# Recognition of RnfH by a helical minibinder

A tyrosine just beyond the end of a strand is the landmark of this site on RnfH, a protein from Haemophilus influenzae. Around it lie small nonpolar side chains, loops with exposed backbone, and a helix rich in lysine and arginine. The binder has 71 residues and meets this surface mainly through its first helix.

Target sequence: MNQINIEIAYAFPERYYLKSFQVDEGITVQTAITQSGILSQFPEIDLSTNKIGIFSRPIKLTDVLKEGDRIEIYRPLLADPKEIRRKRAAEQAAAKDKEKGA

Starting binder: SEEEEEEEERLFLMRAYHVFNMGKNAIRRGYDVEELMRRLDRLRAEAPSPDFAPVVEEFMRRARELRRELQ

Predicted starting complex, target first:
């Protein structure tokens, strides 16, 4: 009976998908994604593997949406956190050496 | 554990890339760059360790550069 307005977002390096939907109050994250048709449009999206959030916070597919929520579907990460830490440690070590030399 | 810490770090990076990509493309359509900067600043403060703040800082730099190019 009551309708709410939500958005679904899926971002690429050079473009993004963002659409607004009117859905029934009480809808879950999973049902909203399924009803939107986004999974047919982007077959690479797999709800069992893609991480999902609302305004950059994790949520569950079973969570109930509220008026104005934006579902954000995250692309798989290619960057390695260990590699980022290694680079930062090397940069900090190099900076420390220069401070000692100065 | 190391595995749990790495998973949290992966999620943080996924969120950062999403926020930057959404905002970058929205700015090209005239969306407010200050909104993007505010979101990136919040993410920087939420970094799981100091090692990941520079990733977000680079996104902030790129967003300001894009604003100048479109002005």
């Amino acid at each position: 009976m009551n309708q709410i307005n939500i958005e679904i977002a899926y971002a690429f390096p050079e473009r993004y998908y963002l659409k607004s939907f009117q859905v029934d109050e009480g809808i879950t994250v999973q049902t909203a994604i399924t009803q939107s048709g986004i999974l047919s449009q982007f077959p690479e999206i797999d709800l069992s593997t893609n991480k999902i959030g609302i305004f950059s916070r994790p949520i569950k597919l079973t969570d109930v949406l509220k008026e104005g929520d934006r579902i954000e579907i995250y692309r798989p990460l290619l960057a390695d956190p260990k590699e980022i830490r290694r680079k930062r440690a090397a940069e900090q070590a190099a900076a420390k050496d220069k401070e000692k030399g100065a | 554990s190391e595995e749990e810490e790495e998973e949290e770090e992966r999620l943080f990076l996924m969120r950062a890339y999403h926020v930057f990509n959404m905002g970058k493309n929205a700015i090209r359509r005239g969306y407010d760059v200050e909104e993007l900067m505010r979101r990136l600043d919040r993410l920087r403060a939420e970094a799981p360790s100091p090692d990941f703040a520079p990733v977000v800082e680079e996104f902030m730099r790129r967003a300001r550069e894009l604003r100048r190019e479109l002005q």

All structures and binding outcomes described here are computed, and none is measured. Each candidate is compared with the parent sequence, meaning the best design up to that point. Mutations are always in the binder.

## 1. Positions 7 and 14

Tyrosine in place of Glu7 and proline in place of Met14, both in the first helix, are predicted to reduce binding. In the parent, Glu7 forms a salt bridge with target Lys51, and Met14 rests against target Lys51, Tyr74, Pro76 and Leu77. The candidate cannot be placed reliably on the target. Losing the charge pair and distorting the helix with proline are both plausible causes, and neither mutation is kept.

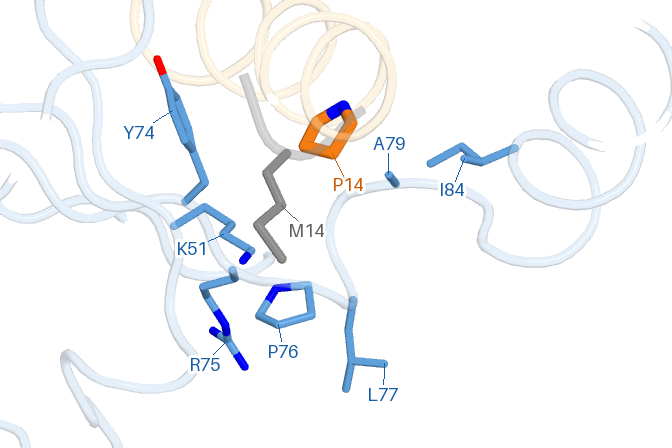
Proline (orange) in place of Met14 (gray), with target residues including Lys51, Tyr74 and Leu77 in blue. Throughout, dashed lines are the polar contacts of just the one model drawn; the text counts only contacts that most of the models share.

## 2. Position 5

The variant with arginine in place of Glu5 is expected to bind on par with the parent sequence. This first-helix glutamate has no lasting contact with the target, which may explain the indifference, although the new complex is too uncertain to interpret. Glu5 stays.

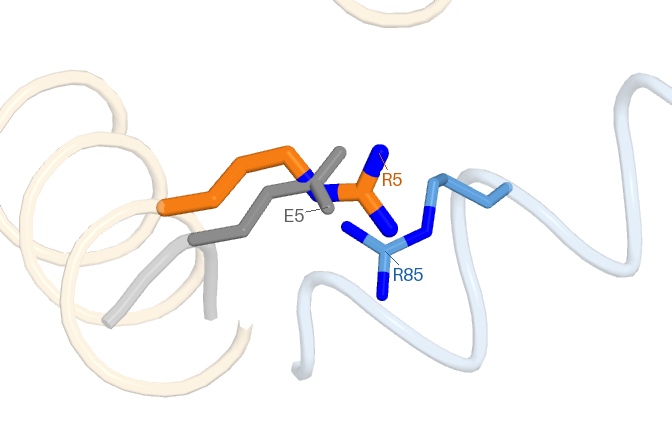
Arginine in place of Glu5, shown with target Arg85.

## 3. Positions 11, 14 and 50

Relative to the parent sequence, phenylalanine in place of Leu11, glutamine in place of Met14 and glutamate in place of Pro50 make a better predicted binder. Phe11 meets the same target residues as leucine did, Lys51, Pro58 and Tyr74, and its ring may cover them more fully. Gln14 retains only target Leu77 among methionine's partners, and position 50, in the third helix, has no stable contact before or after.

Binder Arg10 and Leu13 also lose touch with target Leu77, and binder Phe52 with target Arg85, so the contacts do not readily explain the gain. All three mutations are carried forward.

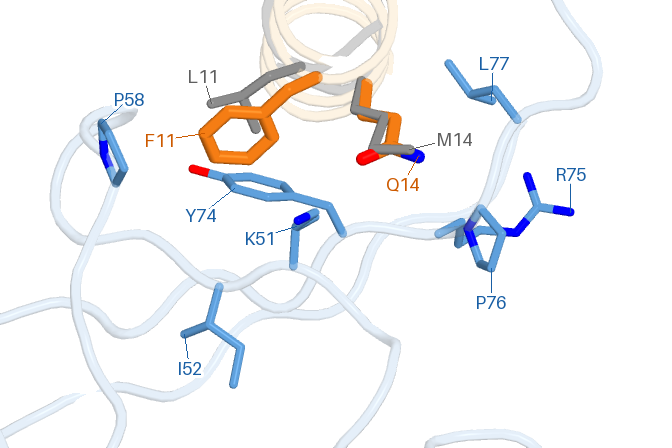
Glutamine in place of Met14 and phenylalanine in place of Leu11, with target Lys51, Pro58, Tyr74 and Leu77.

## 4. Position 25

What lysine in place of Asn25 does, in the prediction, is sharply reduce binding. Late in the first helix, Asn25 hydrogen bonds to the backbone of target Phe12 and Pro13 and lies against target Glu14, Arg15 and Tyr16. No dependable arrangement emerges for the lysine variant. A short amide probably fits this loop in a way that a long, charged chain cannot, and Asn25 is retained.

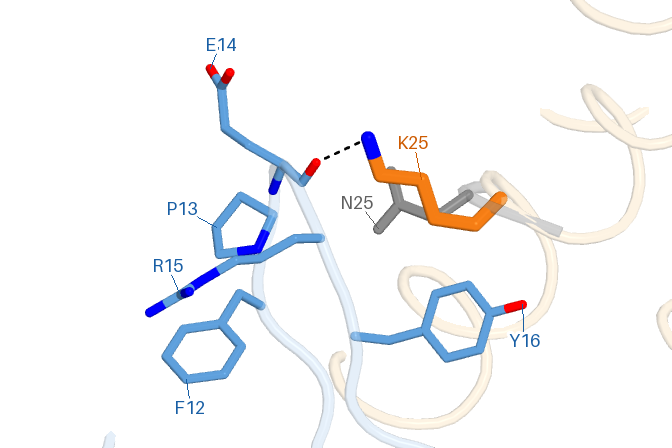
Lysine in place of Asn25, beside target residues Phe12 through Tyr16.

## 5. Positions 14 and 26

With glutamate in place of Gln14 and arginine in place of Ala26, the candidate is expected to bind more strongly than the parent sequence. Gln14 only leans on target Leu77, whereas the glutamate also hydrogen bonds to that residue's backbone and reaches target Pro76. Further along the helix, Ala26 merely grazes target Tyr16, while arginine lies against both Tyr16 and Leu18, despite the like charge of target Arg70 nearby. Binder Phe52 also regains target Arg85.

Either the hydrogen bond or the broader packing could account for the gain. Both mutations enter the parent sequence.

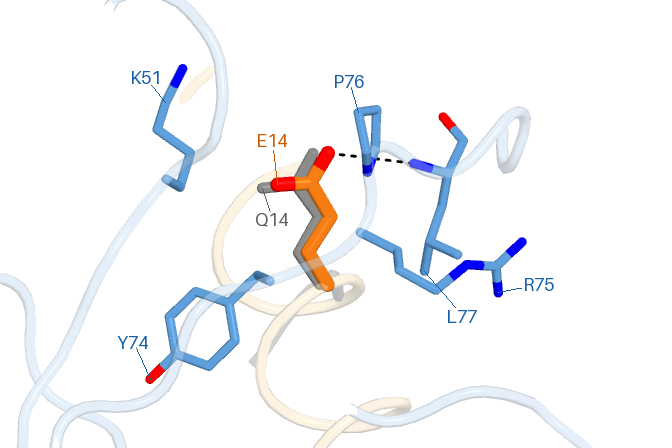
Glutamate in place of Gln14, with target Tyr74, Pro76 and Leu77.

## 6. Positions 5 and 31

Arginine in place of Glu5 and leucine in place of Tyr31 give a binder modelled as about equivalent to the parent sequence. Position 31, in a loop, holds no steady contact with either side chain. Arg5 brings positive charge close to target Arg85, and binder Arg26 loses target Leu18. New salt bridges, from binder Glu2 to target Arg85 and from binder Arg28 to target Glu14, may offset these costs. The parent is unchanged.

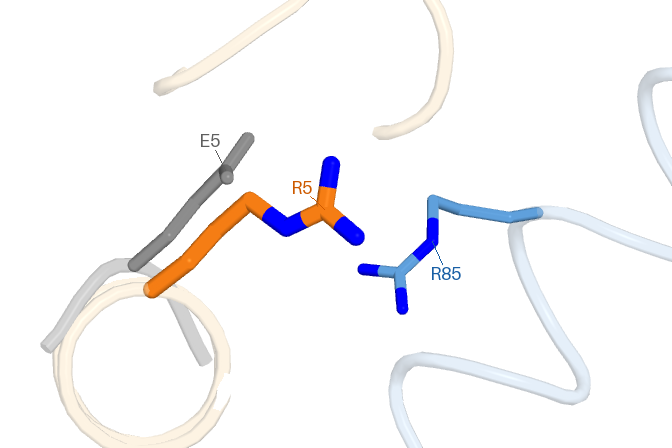
Arginine in place of Glu5, near target Arg85.

## 7. Positions 10, 25 and 59

The computed effect of glutamate in place of Arg10, phenylalanine in place of Asn25 and isoleucine in place of Phe59 is a large loss of binding. The candidate yields no trustworthy complex. In the parent, Arg10 hydrogen bonds to the backbone of target Ala79, and Asn25 to that of target Phe12 and Pro13, while Phe59 in the third helix has no regular target partner.

Removing two hydrogen bond donors is a likely cause, consistent with candidate 4, though the mutations cannot be separated. All are discarded.

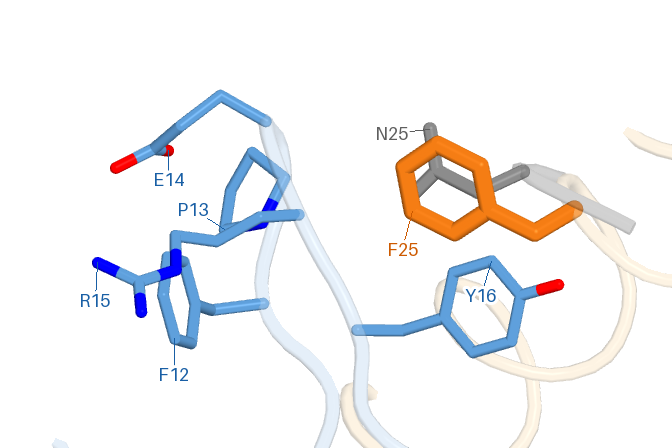
Phenylalanine in place of Asn25, with target Phe12, Pro13 and Tyr16.

## 8. Positions 15, 42 and 50

The variant carrying methionine in place of Arg15, valine in place of Arg42 and tryptophan in place of Glu50 is expected to bind more weakly than the parent sequence. Met15 touches target Ser56 and Tyr74 but cannot supply arginine's hydrogen bond to the Ser56 backbone. Val42, in the second helix, gives up a glancing contact with target Phe55, and Trp50 finds no partner.

Among other shifts, binder Arg10 loses its bond to target Ala79 and approaches the like charge of target Lys51. The missing backbone bonds may explain the decline, and the parent stands.

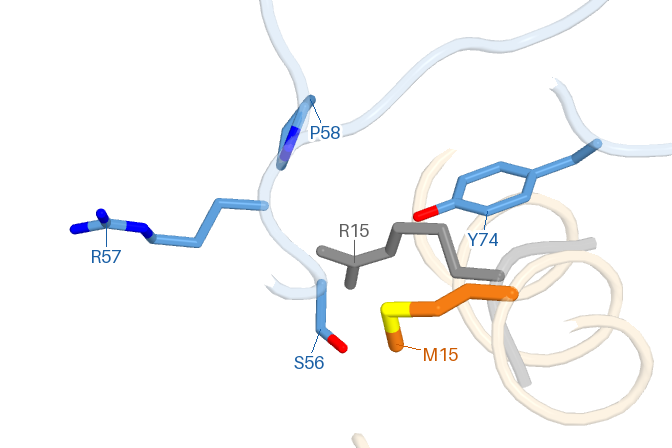
Methionine in place of binder Arg15, with target Ser56, Pro58 and Tyr74.

## 9. Positions 18 and 39

Relative to the parent sequence, phenylalanine in place of His18 and glutamine in place of Arg39 make a roughly equivalent binder in the prediction. Both rings at position 18, midway along the first helix, sit on target Ala9, Ala11, Glu72 and Tyr74. Gln39, in the second helix, gives up a salt bridge with target Glu72 but also escapes the like charge of target Arg70, changes that may cancel. Neither mutation is adopted.

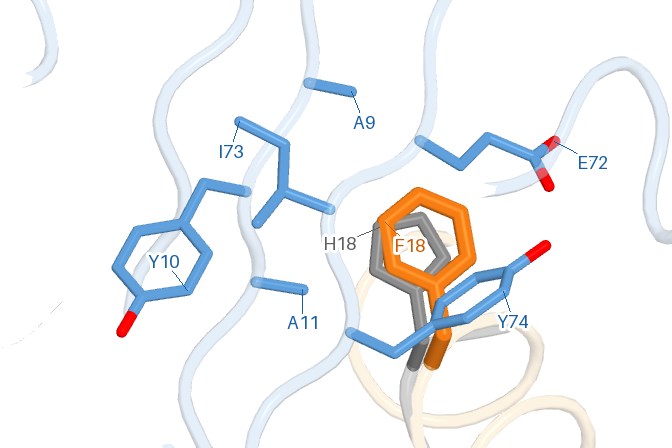
Phenylalanine in place of His18, with target Ala9, Ala11, Glu72 and Tyr74.

## 10. Position 52

What tyrosine in place of Phe52 does, as modelled, is boost binding. This third-helix phenylalanine touches target Pro81, Ile84 and Arg85, whereas tyrosine keeps only Arg85. Meanwhile binder Arg10 and Leu13 settle against target Leu77, and Arg10 adds a hydrogen bond to its backbone. The benefit may therefore be indirect, with the more polar ring letting the first helix seat better. Tyr52 joins the parent sequence.

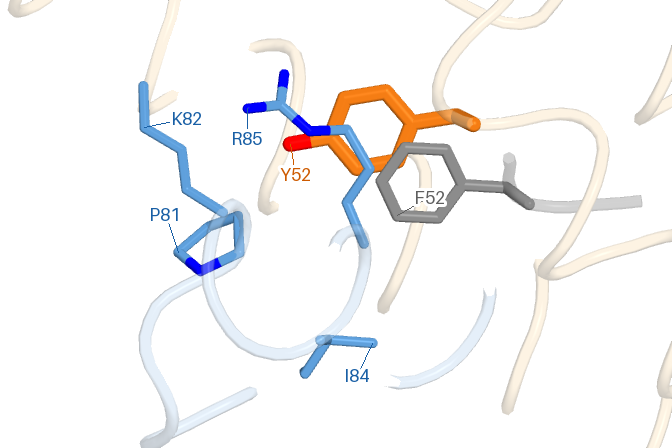
Tyrosine in place of Phe52, with target Pro81, Ile84 and Arg85.

## 11. Position 18

With tyrosine in place of His18, binding is expected to be on par with the parent sequence. The larger ring keeps target Ala9, Glu72 and Tyr74 and adds Ala11, which histidine does not reach in this parent. Further contacts appear, including binder Tyr17 on target Ile84, but bring no evident advantage. His18 remains.

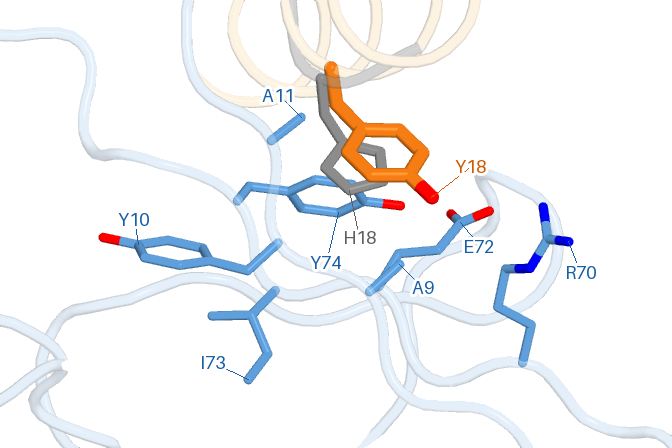
Tyrosine in place of His18, with target Ala9, Ala11, Glu72 and Tyr74.

## 12. Positions 11 and 18

Tryptophan in place of Phe11 and phenylalanine in place of His18 make a poorer predicted binder than the parent sequence. Trp11 keeps target Lys51, Pro58 and Tyr74, and Phe18 adds target Tyr10 and Ala11. However, binder Glu6 no longer rests on target Pro81, nor binder Arg10 on target Leu77. Because Phe18 appears tolerated in candidate 9, suspicion falls on the bulk of tryptophan, without proof. The pair is set aside.

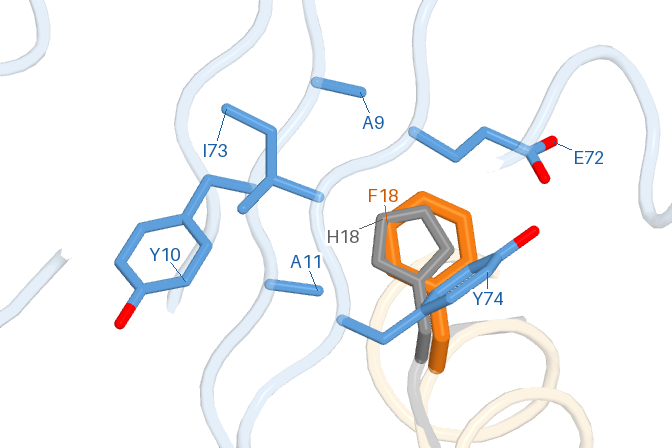
Phenylalanine in place of His18, with target Ala9, Tyr10, Ala11 and Tyr74.

## 13. Positions 15, 18 and 52

Together, methionine in place of Arg15, phenylalanine in place of His18 and phenylalanine in place of Tyr52 reduce computed binding. Phe18 again widens its footprint, and Phe52 recovers target Pro81 and Ile84. Yet Met15 lacks the hydrogen bond to target Ser56, and binder Arg10 loses its bond to target Leu77. The extra nonpolar contact apparently does not repay those losses, and the parent sequence is kept.

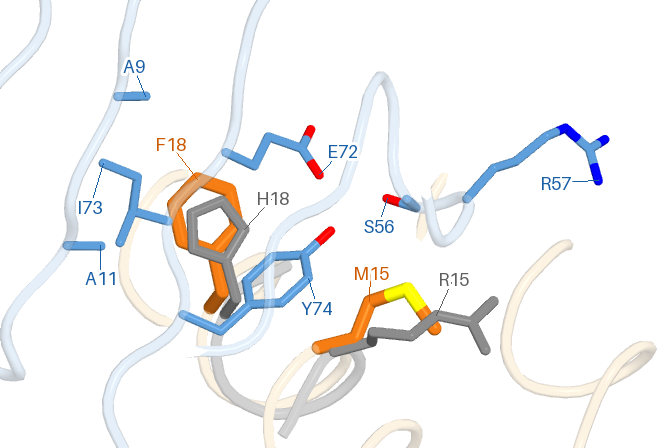
Phenylalanine in place of His18 and methionine in place of binder Arg15, with target Ser56, Glu72 and Tyr74.

## 14. Positions 11, 18 and 52

The candidate with leucine in place of Phe11, phenylalanine in place of His18 and phenylalanine in place of Tyr52 is expected to bind more weakly than the parent sequence. Leu11 keeps the same partners, and the two new rings make the contacts seen in candidate 13. Binder Arg10 loses both its packing and its hydrogen bond at target Leu77, although binder Glu2 and Glu6 gain salt bridges with target Lys82. Undoing the favorable Tyr52 mutation probably contributes, and the smaller Leu11 may as well. None of the three is kept.

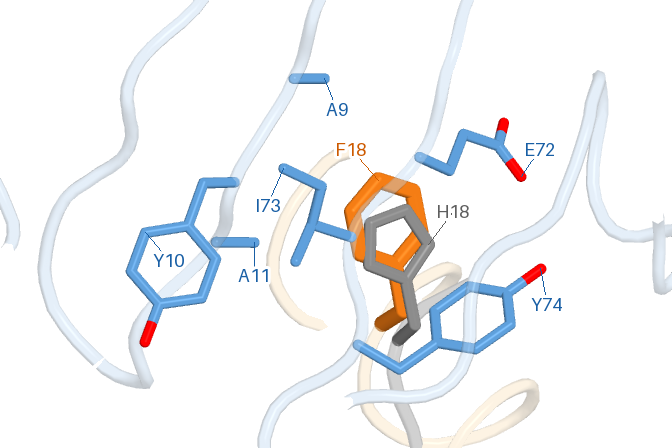
Phenylalanine in place of His18, with target Tyr10, Ala11, Glu72 and Tyr74.

## The resulting design

The best design overall is candidate 10: SEEEEEEEERFFLERAYHVFNMGKNRIRRGYDVEELMRRLDRLRAEAPSEDYAPVVEEFMRRARELRRELQ

It differs from the start by Phe11, Glu14, Arg26, Glu50 and Tyr52. Its predicted binding is far better than that of the starting binder, with moderate confidence in the modelled interface.

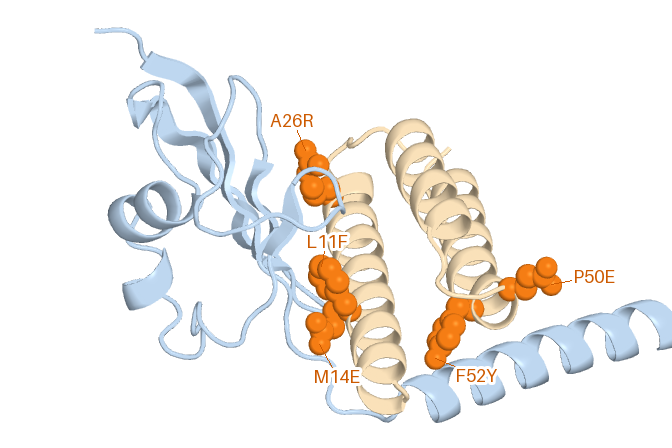
The whole final complex, with the target pale blue, the binder pale orange and the side chains that differ from the start as orange spheres.

## What RnfH wants from a binder

The predictions favor a first helix whose polar side chains hydrogen bond to the backbone of the target's loops. Binder Asn25 serves target Phe12 and Pro13, binder Arg15 serves target Ser56, and binder Arg10 and Glu14 converge on target Leu77. Both of the largest predicted losses involve replacing Asn25.

Around target Tyr74, the favored binder has phenylalanine at position 11 and a ring at 18, where tyrosine does about as well as histidine. It also has a long arginine at 26 against target Tyr16, and tyrosine at 52 against target Arg85. Only the tyrosine's benefit is isolated by a single mutation.

The predictions argue against lysine at 25 and, less directly because other mutations accompany them, against phenylalanine at 25, glutamate at 10, tryptophan at 11, proline at 14 and methionine at 15. On this surface, they favor preserving hydrogen bonds to the target's backbone over simply adding nonpolar contact.